Side-chain changes in a minibinder against a Deinococcus DUF5666 protein

A tryptophan sits on a strand of the target, its broad indole ring flanked by polar strand residues and proline-rich loops. The target is a DUF5666 domain-containing protein from Deinococcus, and the sequence here may cover just one domain. The binder is a 63-residue miniprotein.

Target sequence: MRRALWALLGGGVLASAVPAAPAPEVLAQRTVTQAARTLAGQAAGEVHATVQLVRQGDALQARASLTGTLTGPAVVNGTLRLVDGNGQELTRSNPRQLAPLRAGQAAELVTPTTSATGEAPCVDAQLTVWSGAQAPGQDAAAPRGPELRPTVFALRLCPP

Starting binder: MKYRRVKFVFYDEDGEPNELKKNIEVKDDESDKSQKAKAKKIAEIYMKSVEPYKNGSYEVELL

A model of the two together, with the target as the first chain:
Amino acid sequence: MRRALWALLGGGVLASAVPAAPAPEVLAQRTVTQAARTLAGQAAGEVHATVQLVRQGDALQARASLTGTLTGPAVVNGTLRLVDGNGQELTRSNPRQLAPLRAGQAAELVTPTTSATGEAPCVDAQLTVWSGAQAPGQDAAAPRGPELRPTVFALRLCPP
Amino acid sequence: MKYRRVKFVFYDEDGEPNELKKNIEVKDDESDKSQKAKAKKIAEIYMKSVEPYKNGSYEVELL
């Protein structure tokens, strides 16, 4: 009796070993480039925004990655939203997040994960790059160059 | 021409504050009143472009 009960419990534990997490899958992706412009409208660099809809197992998430050739540090602020086929918001990124954009380092924003049920949602991105801005606790070094307009990305990315 | 360090506080529609600092370009002989007016204009341009803050409020402080 003890051997059979222990063998069943031991076998159950070994049989329940956690499988490797599924690899993330990019369901849709878009890259948009905009000129960063001075207040007078002169080109002063570029910003690239890559927006992705990602699935991992039954979880969905939107991601945005921004890079640029700006002459100084910047902050990215705004929202990513997952929106279903009825136009309802499933989830959104933290609207207070200040993502630093620096030379050689992308600014990153993500939504929380949400359950993948039914048809894949769209990503709605509205992102603003503010040149020369610094979040709390960041380097206090002065920015270089002229004042720039906010660089705005407004796009919707739907999977095929 | 010189730079003035400015603290910006933006409030979202729920009244939650978000703080950042930025150097703005000012003239060598520009008064604090004029510098603050410029900082407010810059804040308003930014706010109108940022979804979480487009209907919110802001404060500026010359540092």

All structures and outcomes here are computational predictions, judged at the interface, and none is a measurement.

At the start, the binder's Phe10, Leu20 and Tyr46 gather around that tryptophan, Trp130. The binder's second strand runs along the target, with a backbone hydrogen bond from Lys21 to target Gln134 and a salt bridge from Lys22 to target Glu147. Its helix and the following loop reach target Pro150, Thr128 and Asn77. Each step makes one change to the parent, the leading design at that point.

Step 1 is V50Q. Its predicted effect is to reduce target engagement relative to the parent. Val50, in the loop after the binder's helix, rests against target Asn77 and Thr128. Glutamine keeps the Thr128 contact and hydrogen bonds to the target backbone at Gly78, but leaves Asn77. The new bond may not repay the cost of ordering a longer, polar side chain. The starting design remains the parent.

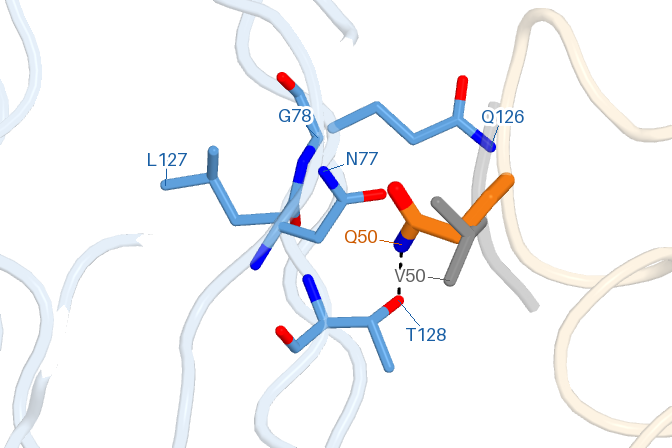
V50Q near target Asn77, Gly78 and Thr128, with the old side chain in gray, the new one in orange and target residues in blue. The close-ups each come from a single predicted structure, whose polar contacts are dashed; the description keeps to bonds found in a majority of the models.

Step 2 evaluates I42Y. This binder is predicted to bind far more weakly than the parent. Ile42, on the helix, only grazes target Glu147. With tyrosine there, the complex cannot be placed reliably, so its contacts cannot be read. A large ring may simply not fit where the helix approaches this target loop. Ile42 stays.

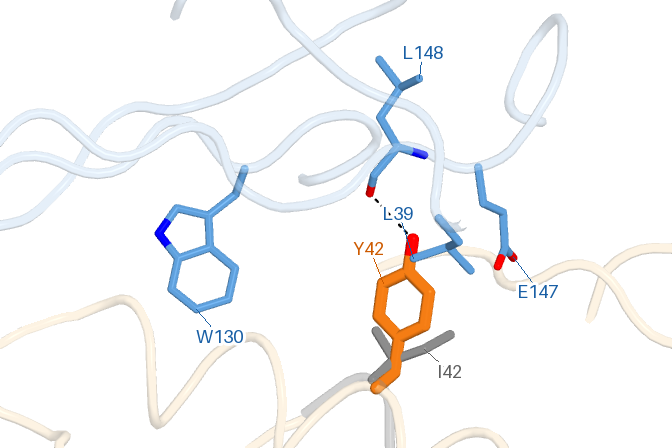
I42Y beside target Leu39, Trp130, Glu147 and Leu148.

In step 3, N18L is benchmarked against the parent and ranks higher for predicted binding. Asn18, on the binder's second strand, hydrogen bonds to the backbone of target Arg96 and touches Arg96 and Leu98. Leucine gives up that bond and lies against target Asn77, Leu98 and Trp130, a largely nonpolar patch that plausibly suits it better. The binder also gains a salt bridge from Glu16 to Arg96 and a hydrogen bond from Tyr46 to target Glu147, while its Ile45, Ser49 and Pro52 lose contacts. N18L is carried forward.

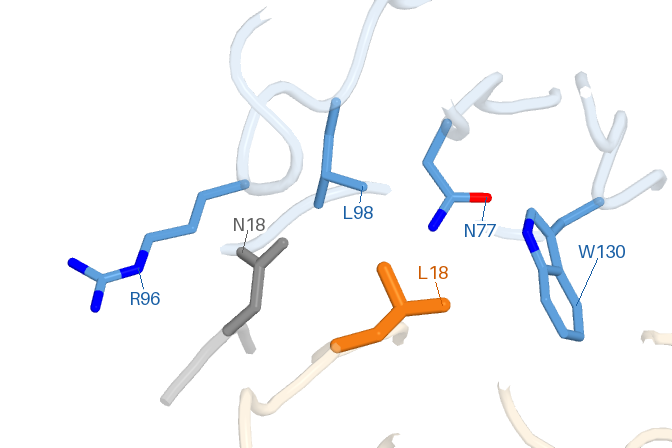
N18L among target Asn77, Arg96, Leu98 and Trp130.

For step 4, the model suggests that I42V hinders recognition of the target. Valine, shorter by one carbon, skims target Glu147 just as isoleucine does. Elsewhere, binder Tyr46 gains a hydrogen bond to the target's Leu148 backbone and binder Tyr53 loses one to target Asn77. The contacts at position 42 do not explain the decline, and the change is dropped.

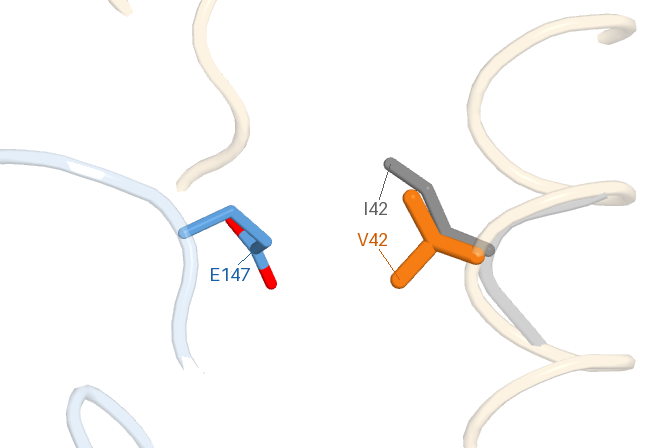
I42V next to target Glu147.

Step 5 is F10K, and predicted engagement falls far below that of the parent. Phe10, on the binder's first strand, lays its ring against target Trp130. Lysine instead hydrogen bonds to target Asn77. Binder Phe8 comes into contact with Trp130, but Leu18 loses it, and the salt bridge from Glu16 to target Arg96 disappears. A charge in place of the ring probably disrupts the nonpolar cluster around the indole. Phe10 is retained.

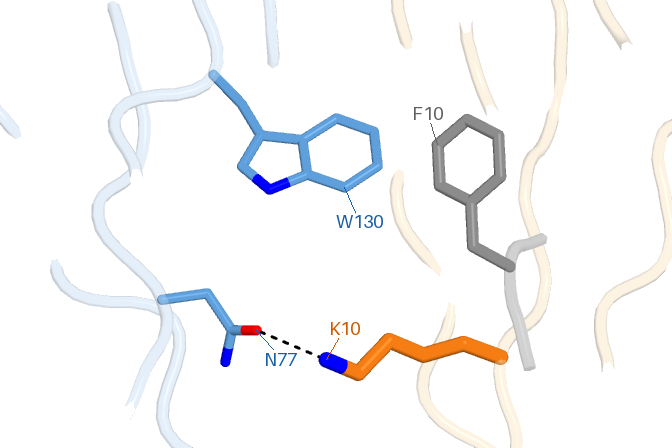
F10K beside target Asn77 and Trp130.

Step 6 evaluates Y46R, which is expected to bind much more weakly than the parent. From the binder's helix, Tyr46 presses against target Trp130 and Pro150 and hydrogen bonds to Glu147. Arginine could in principle pair with that glutamate, but the prediction yields no trustworthy arrangement of the complex. The likely loss is the aromatic ring, whose flat face suits both tryptophan and proline. The parent is unchanged.

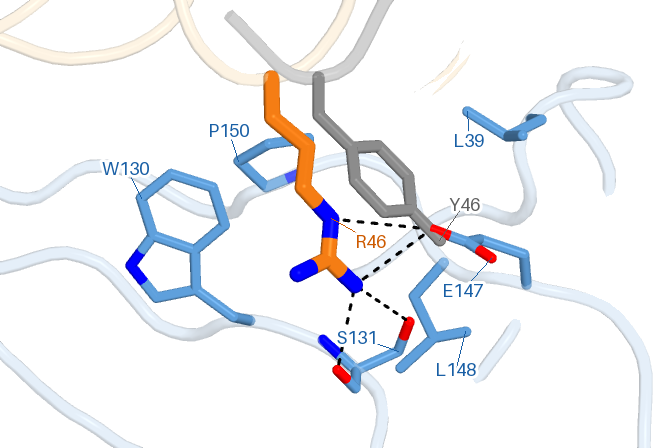
Y46R with target Trp130, Glu147 and Pro150.

Set against the parent in step 7, the K21R variant ranks higher for predicted binding. This second-strand position hydrogen bonds to target Gln134 through the backbone, and the bond survives the change. Arginine keeps the positive charge and adds contact with target Pro136, perhaps because its longer side chain and flat tip can cover the proline ring. Binder Ile45 also reaches target Leu39, while Tyr53 loses its bond to target Asn77. The parent now carries N18L+K21R.

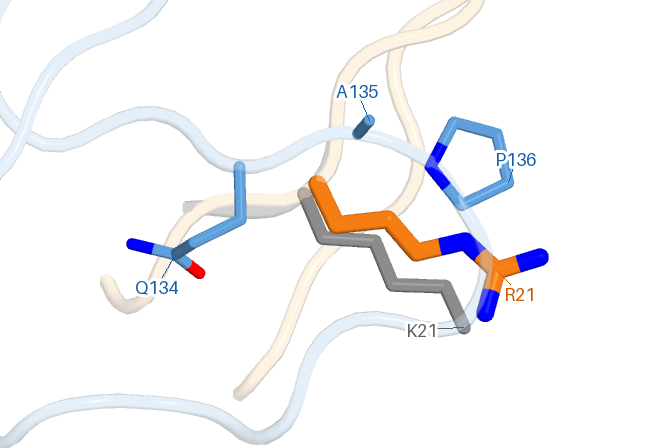
K21R alongside target Gln134, Ala135 and Pro136.

In step 8, the model suggests that L20A makes little difference to recognition. Leu20, on the second strand, touches target Leu98, Trp130 and Ala133, whereas alanine reaches only Trp130. Binder Phe8 and Lys22 come onto Trp130, and Lys22 also meets Ala133, although Leu18 and Glu16 lose contacts. Neighbors may be making up for the missing bulk. With no gain, Leu20 stays.

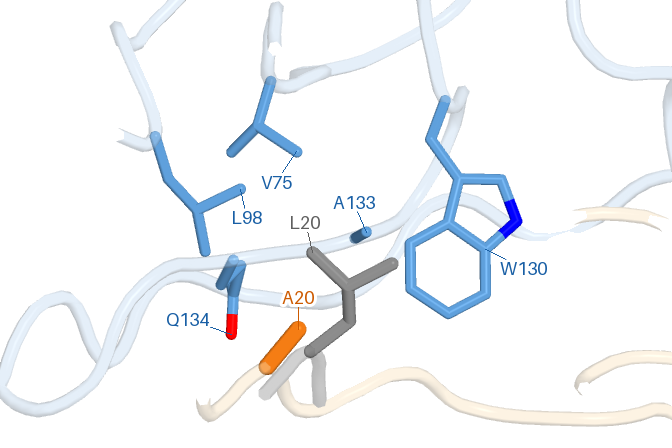
L20A among target Leu98, Trp130 and Ala133.

Step 9 is L18Y. Its predicted effect on engagement is a large reduction. Leucine touches target Asn77, Leu98 and Trp130, but tyrosine contacts only Arg96, and the binder's Leu20 loses Leu98 as well. The ring appears too large for the space leucine occupies, so added nonpolar surface is not enough by itself. The change is discarded.

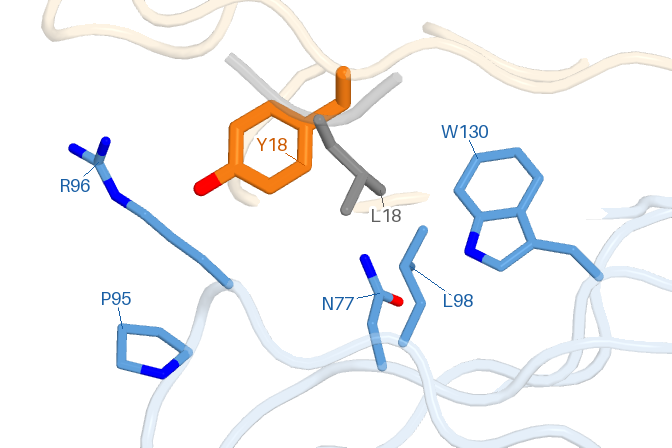
L18Y near target Asn77, Arg96, Leu98 and Trp130.

Step 10 evaluates Y3M. This binder is predicted to bind about as strongly as the parent. Tyr3, on the first strand, leans on target Pro143, and methionine leans on the adjacent Arg144 instead. Binder Ile42 and Tyr46 pick up contacts with target Glu147 and the Leu148 backbone. This loop seems to accept either a ring or a flexible nonpolar chain. The parent keeps Tyr3.

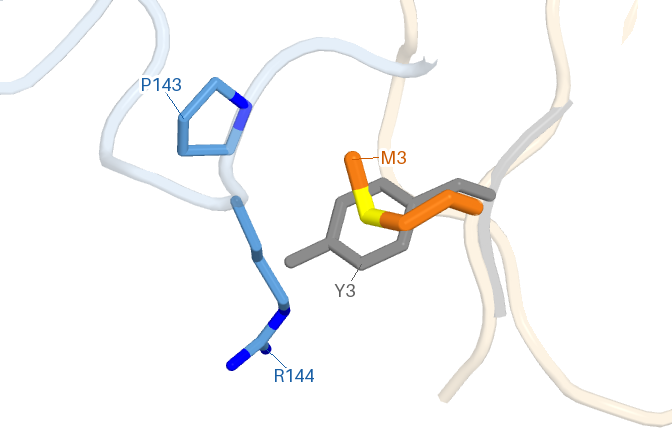
Y3M beside target Pro143 and Arg144.

Benchmarked against the parent in step 11, L18E ranks lower for predicted binding. Glutamate hydrogen bonds to target Asn77 and still touches Leu98, but no longer meets Trp130. The binder shifts on the target, its Tyr3 moves from Pro143 to Arg144 and Gly145, and its Glu16 loses the salt bridge to Arg96. A carboxylate is probably costly to bury beside leucine and tryptophan, even with a hydrogen bond partner. Leu18 stays.

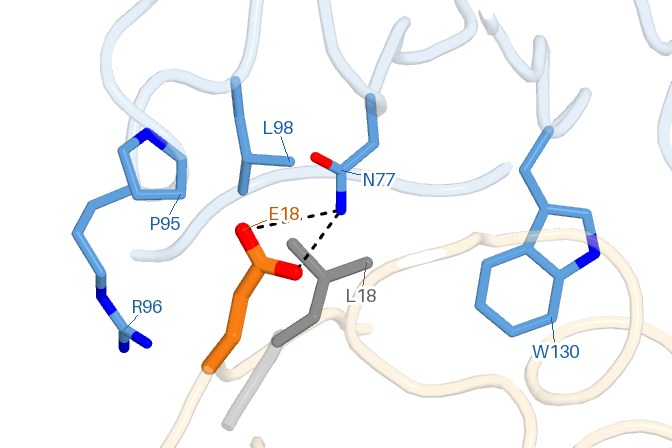
L18E among target Asn77, Arg96, Leu98 and Trp130.

For step 12, the model suggests that I45W hinders recognition. Ile45, on the binder's helix, touches target Leu39. Tryptophan keeps that contact and adds target Arg149. An indole beside arginine is often favorable, so the contacts offer no clear reason for the decline. The change is not kept.

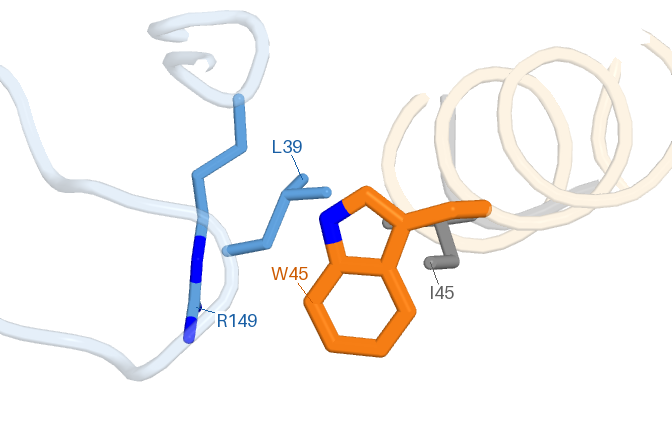
I45W with target Leu39 and Arg149.

Step 13 is P17Y, and predicted engagement is reduced relative to the parent. Pro17, on the second strand, just brushes target Arg96. Tyrosine lies against that arginine and hydrogen bonds to it, and binder Tyr53 regains its bond to target Asn77. These additions do not account for the result. One possibility is that proline's rigidity helps hold the backbone between binder Glu16 and Leu18. Pro17 is retained.

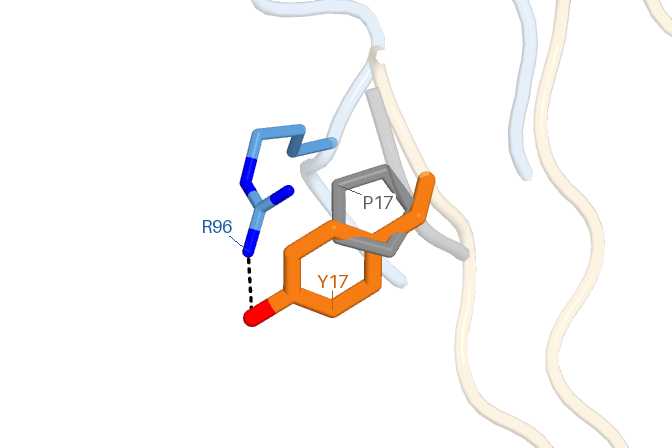
P17Y next to target Arg96.

Step 14 evaluates L18N, a return to the starting residue. This binder is expected to bind more weakly than the parent. Asparagine recovers its hydrogen bond to the target's Arg96 backbone and touches Leu98, but gives up Asn77 and Trp130. Binder Arg5 gains a salt bridge to target Asp139, while Glu16 loses its own to Arg96. The preference for leucine seen in step 3 thus holds with Arg21 present, and Leu18 stays.

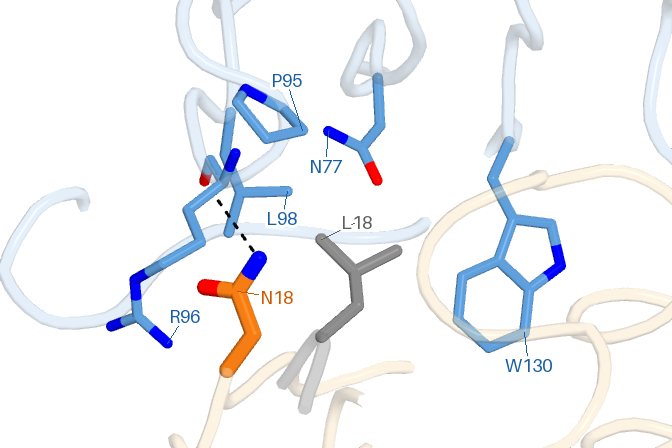
L18N near target Asn77, Arg96, Leu98 and Trp130.

Compared with the parent in step 15, Y53F ranks lower for predicted binding. Both rings, in the loop after the binder's helix, sit against target Trp130, and binder Ser49 gains a contact with target Pro150. The only chemical difference is the hydroxyl. Tyr53 hydrogen bonds to target Asn77 in some related designs, but not in this parent, so a role for that bond is only a guess. Tyr53 stays.

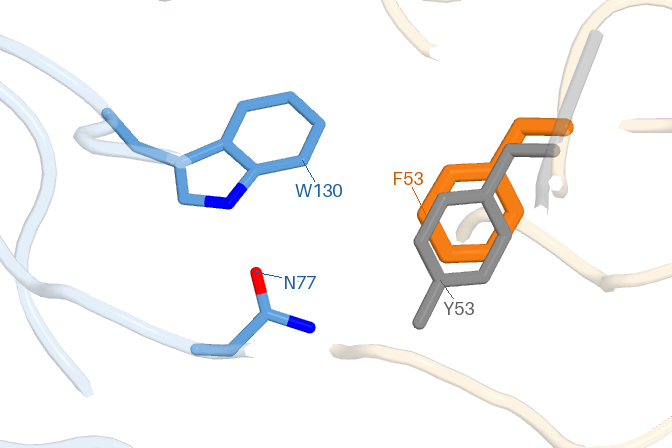
Y53F beside target Asn77 and Trp130.

In step 16, the model suggests that V50T leaves recognition about the same. In this parent, Val50 touches target Thr128, Trp130 and Pro150, and threonine keeps all but Pro150. Binder Asn23 gains a backbone hydrogen bond with target Gly132, while Leu18 loses Asn77 and Trp130. Threonine has nearly the shape of valine, so shape may matter more here than polarity. The parent keeps Val50.

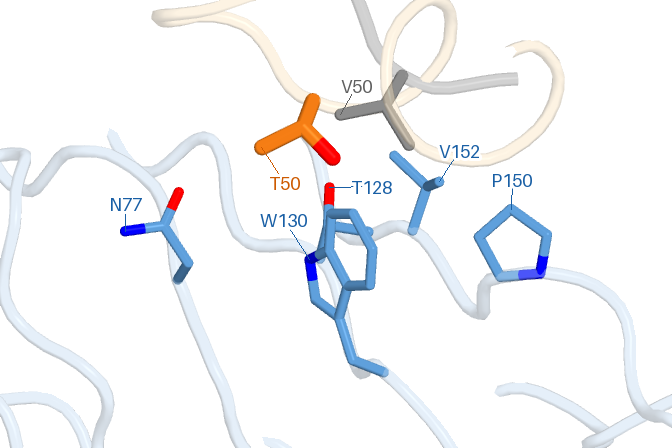
V50T with target Thr128, Trp130 and Pro150.

Step 17 is P52E. Its predicted effect is to improve engagement relative to the parent. Pro52, in the loop after the helix, has no consistent contact with the target, and glutamate only skims target Thr79 and Gln126. Binder Lys22 gains target Ala133, while Leu18 loses Leu98 and Val50 loses Thr128. Such light contact does not explain the gain. Removing proline may let the loop settle differently, since Val50 now lies against target Gln126 and Val152. P52E joins the parent.

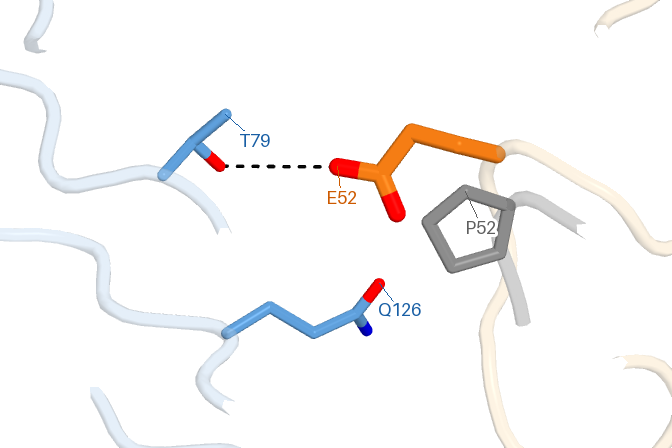
P52E near target Thr79 and Gln126.

Step 18 evaluates V50L. This binder is predicted to bind more weakly than the parent. Leucine leaves valine's partners, target Gln126 and Val152, for Thr128, Trp130 and Pro150. Across the parents tested, longer glutamine and leucine both fare worse while threonine holds level, which suggests that this loop position favors a compact, beta-branched side chain. Val50 stays.

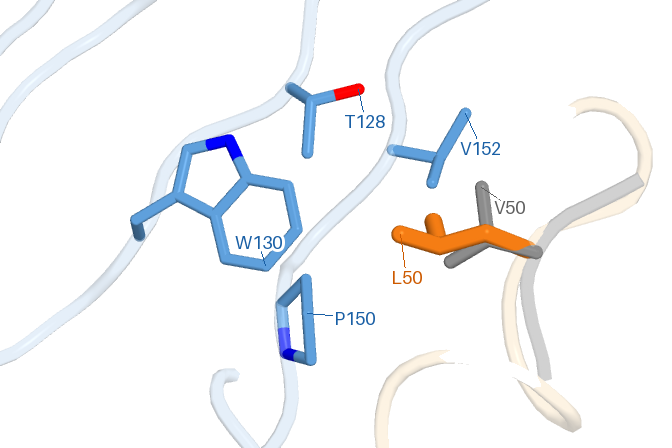
V50L with target Thr128, Trp130, Pro150 and Val152, the old binder overlaid on the new pose.

The best design overall is N18L+K21R+P52E. It ranks far above the starting design for predicted binding, and its interface is modelled with confidence.

Final binder: MKYRRVKFVFYDEDGEPLELRKNIEVKDDESDKSQKAKAKKIAEIYMKSVEEYKNGSYEVELL

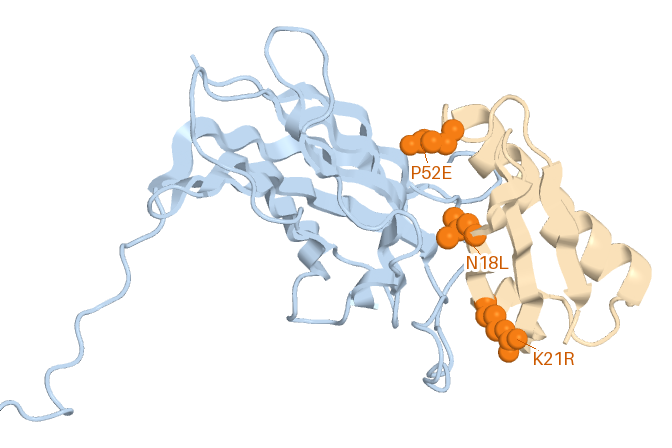
The whole final complex, with the target in pale blue, the binder in pale orange and the side chains changed from the start as orange spheres.

The predictions favor a binder that surrounds target Trp130 with aromatic rings. Phe10 and Tyr46 appear central, since a positive side chain at either is heavily penalized, and tyrosine is preferred to phenylalanine at binder position 53. Position 18 favors a medium aliphatic residue, with leucine ahead of asparagine, glutamate and especially tyrosine. Its partners vary, however, and in the final model it rests against target Arg96, which also forms a salt bridge with binder Glu16.

Along the second strand, the favored design makes backbone hydrogen bonds to target Gly132 and Gln134, has arginine at position 21, and pairs Lys22 with target Glu147. On the helix, the predictions favor isoleucine at 42 and 45, facing target Leu39, Arg149 and Pro150. In the following loop, they favor valine or threonine at 50 and glutamate over proline at 52. Binder positions 3 and 20 are more forgiving, accepting methionine and alanine respectively.

The changes to avoid, by these predictions, are charges in the cluster around Trp130, longer side chains at binder position 50, and the large rings tried at 17, 18, 42 and 45. An extra hydrogen bond or contact is not in itself a sign of stronger predicted binding at this site.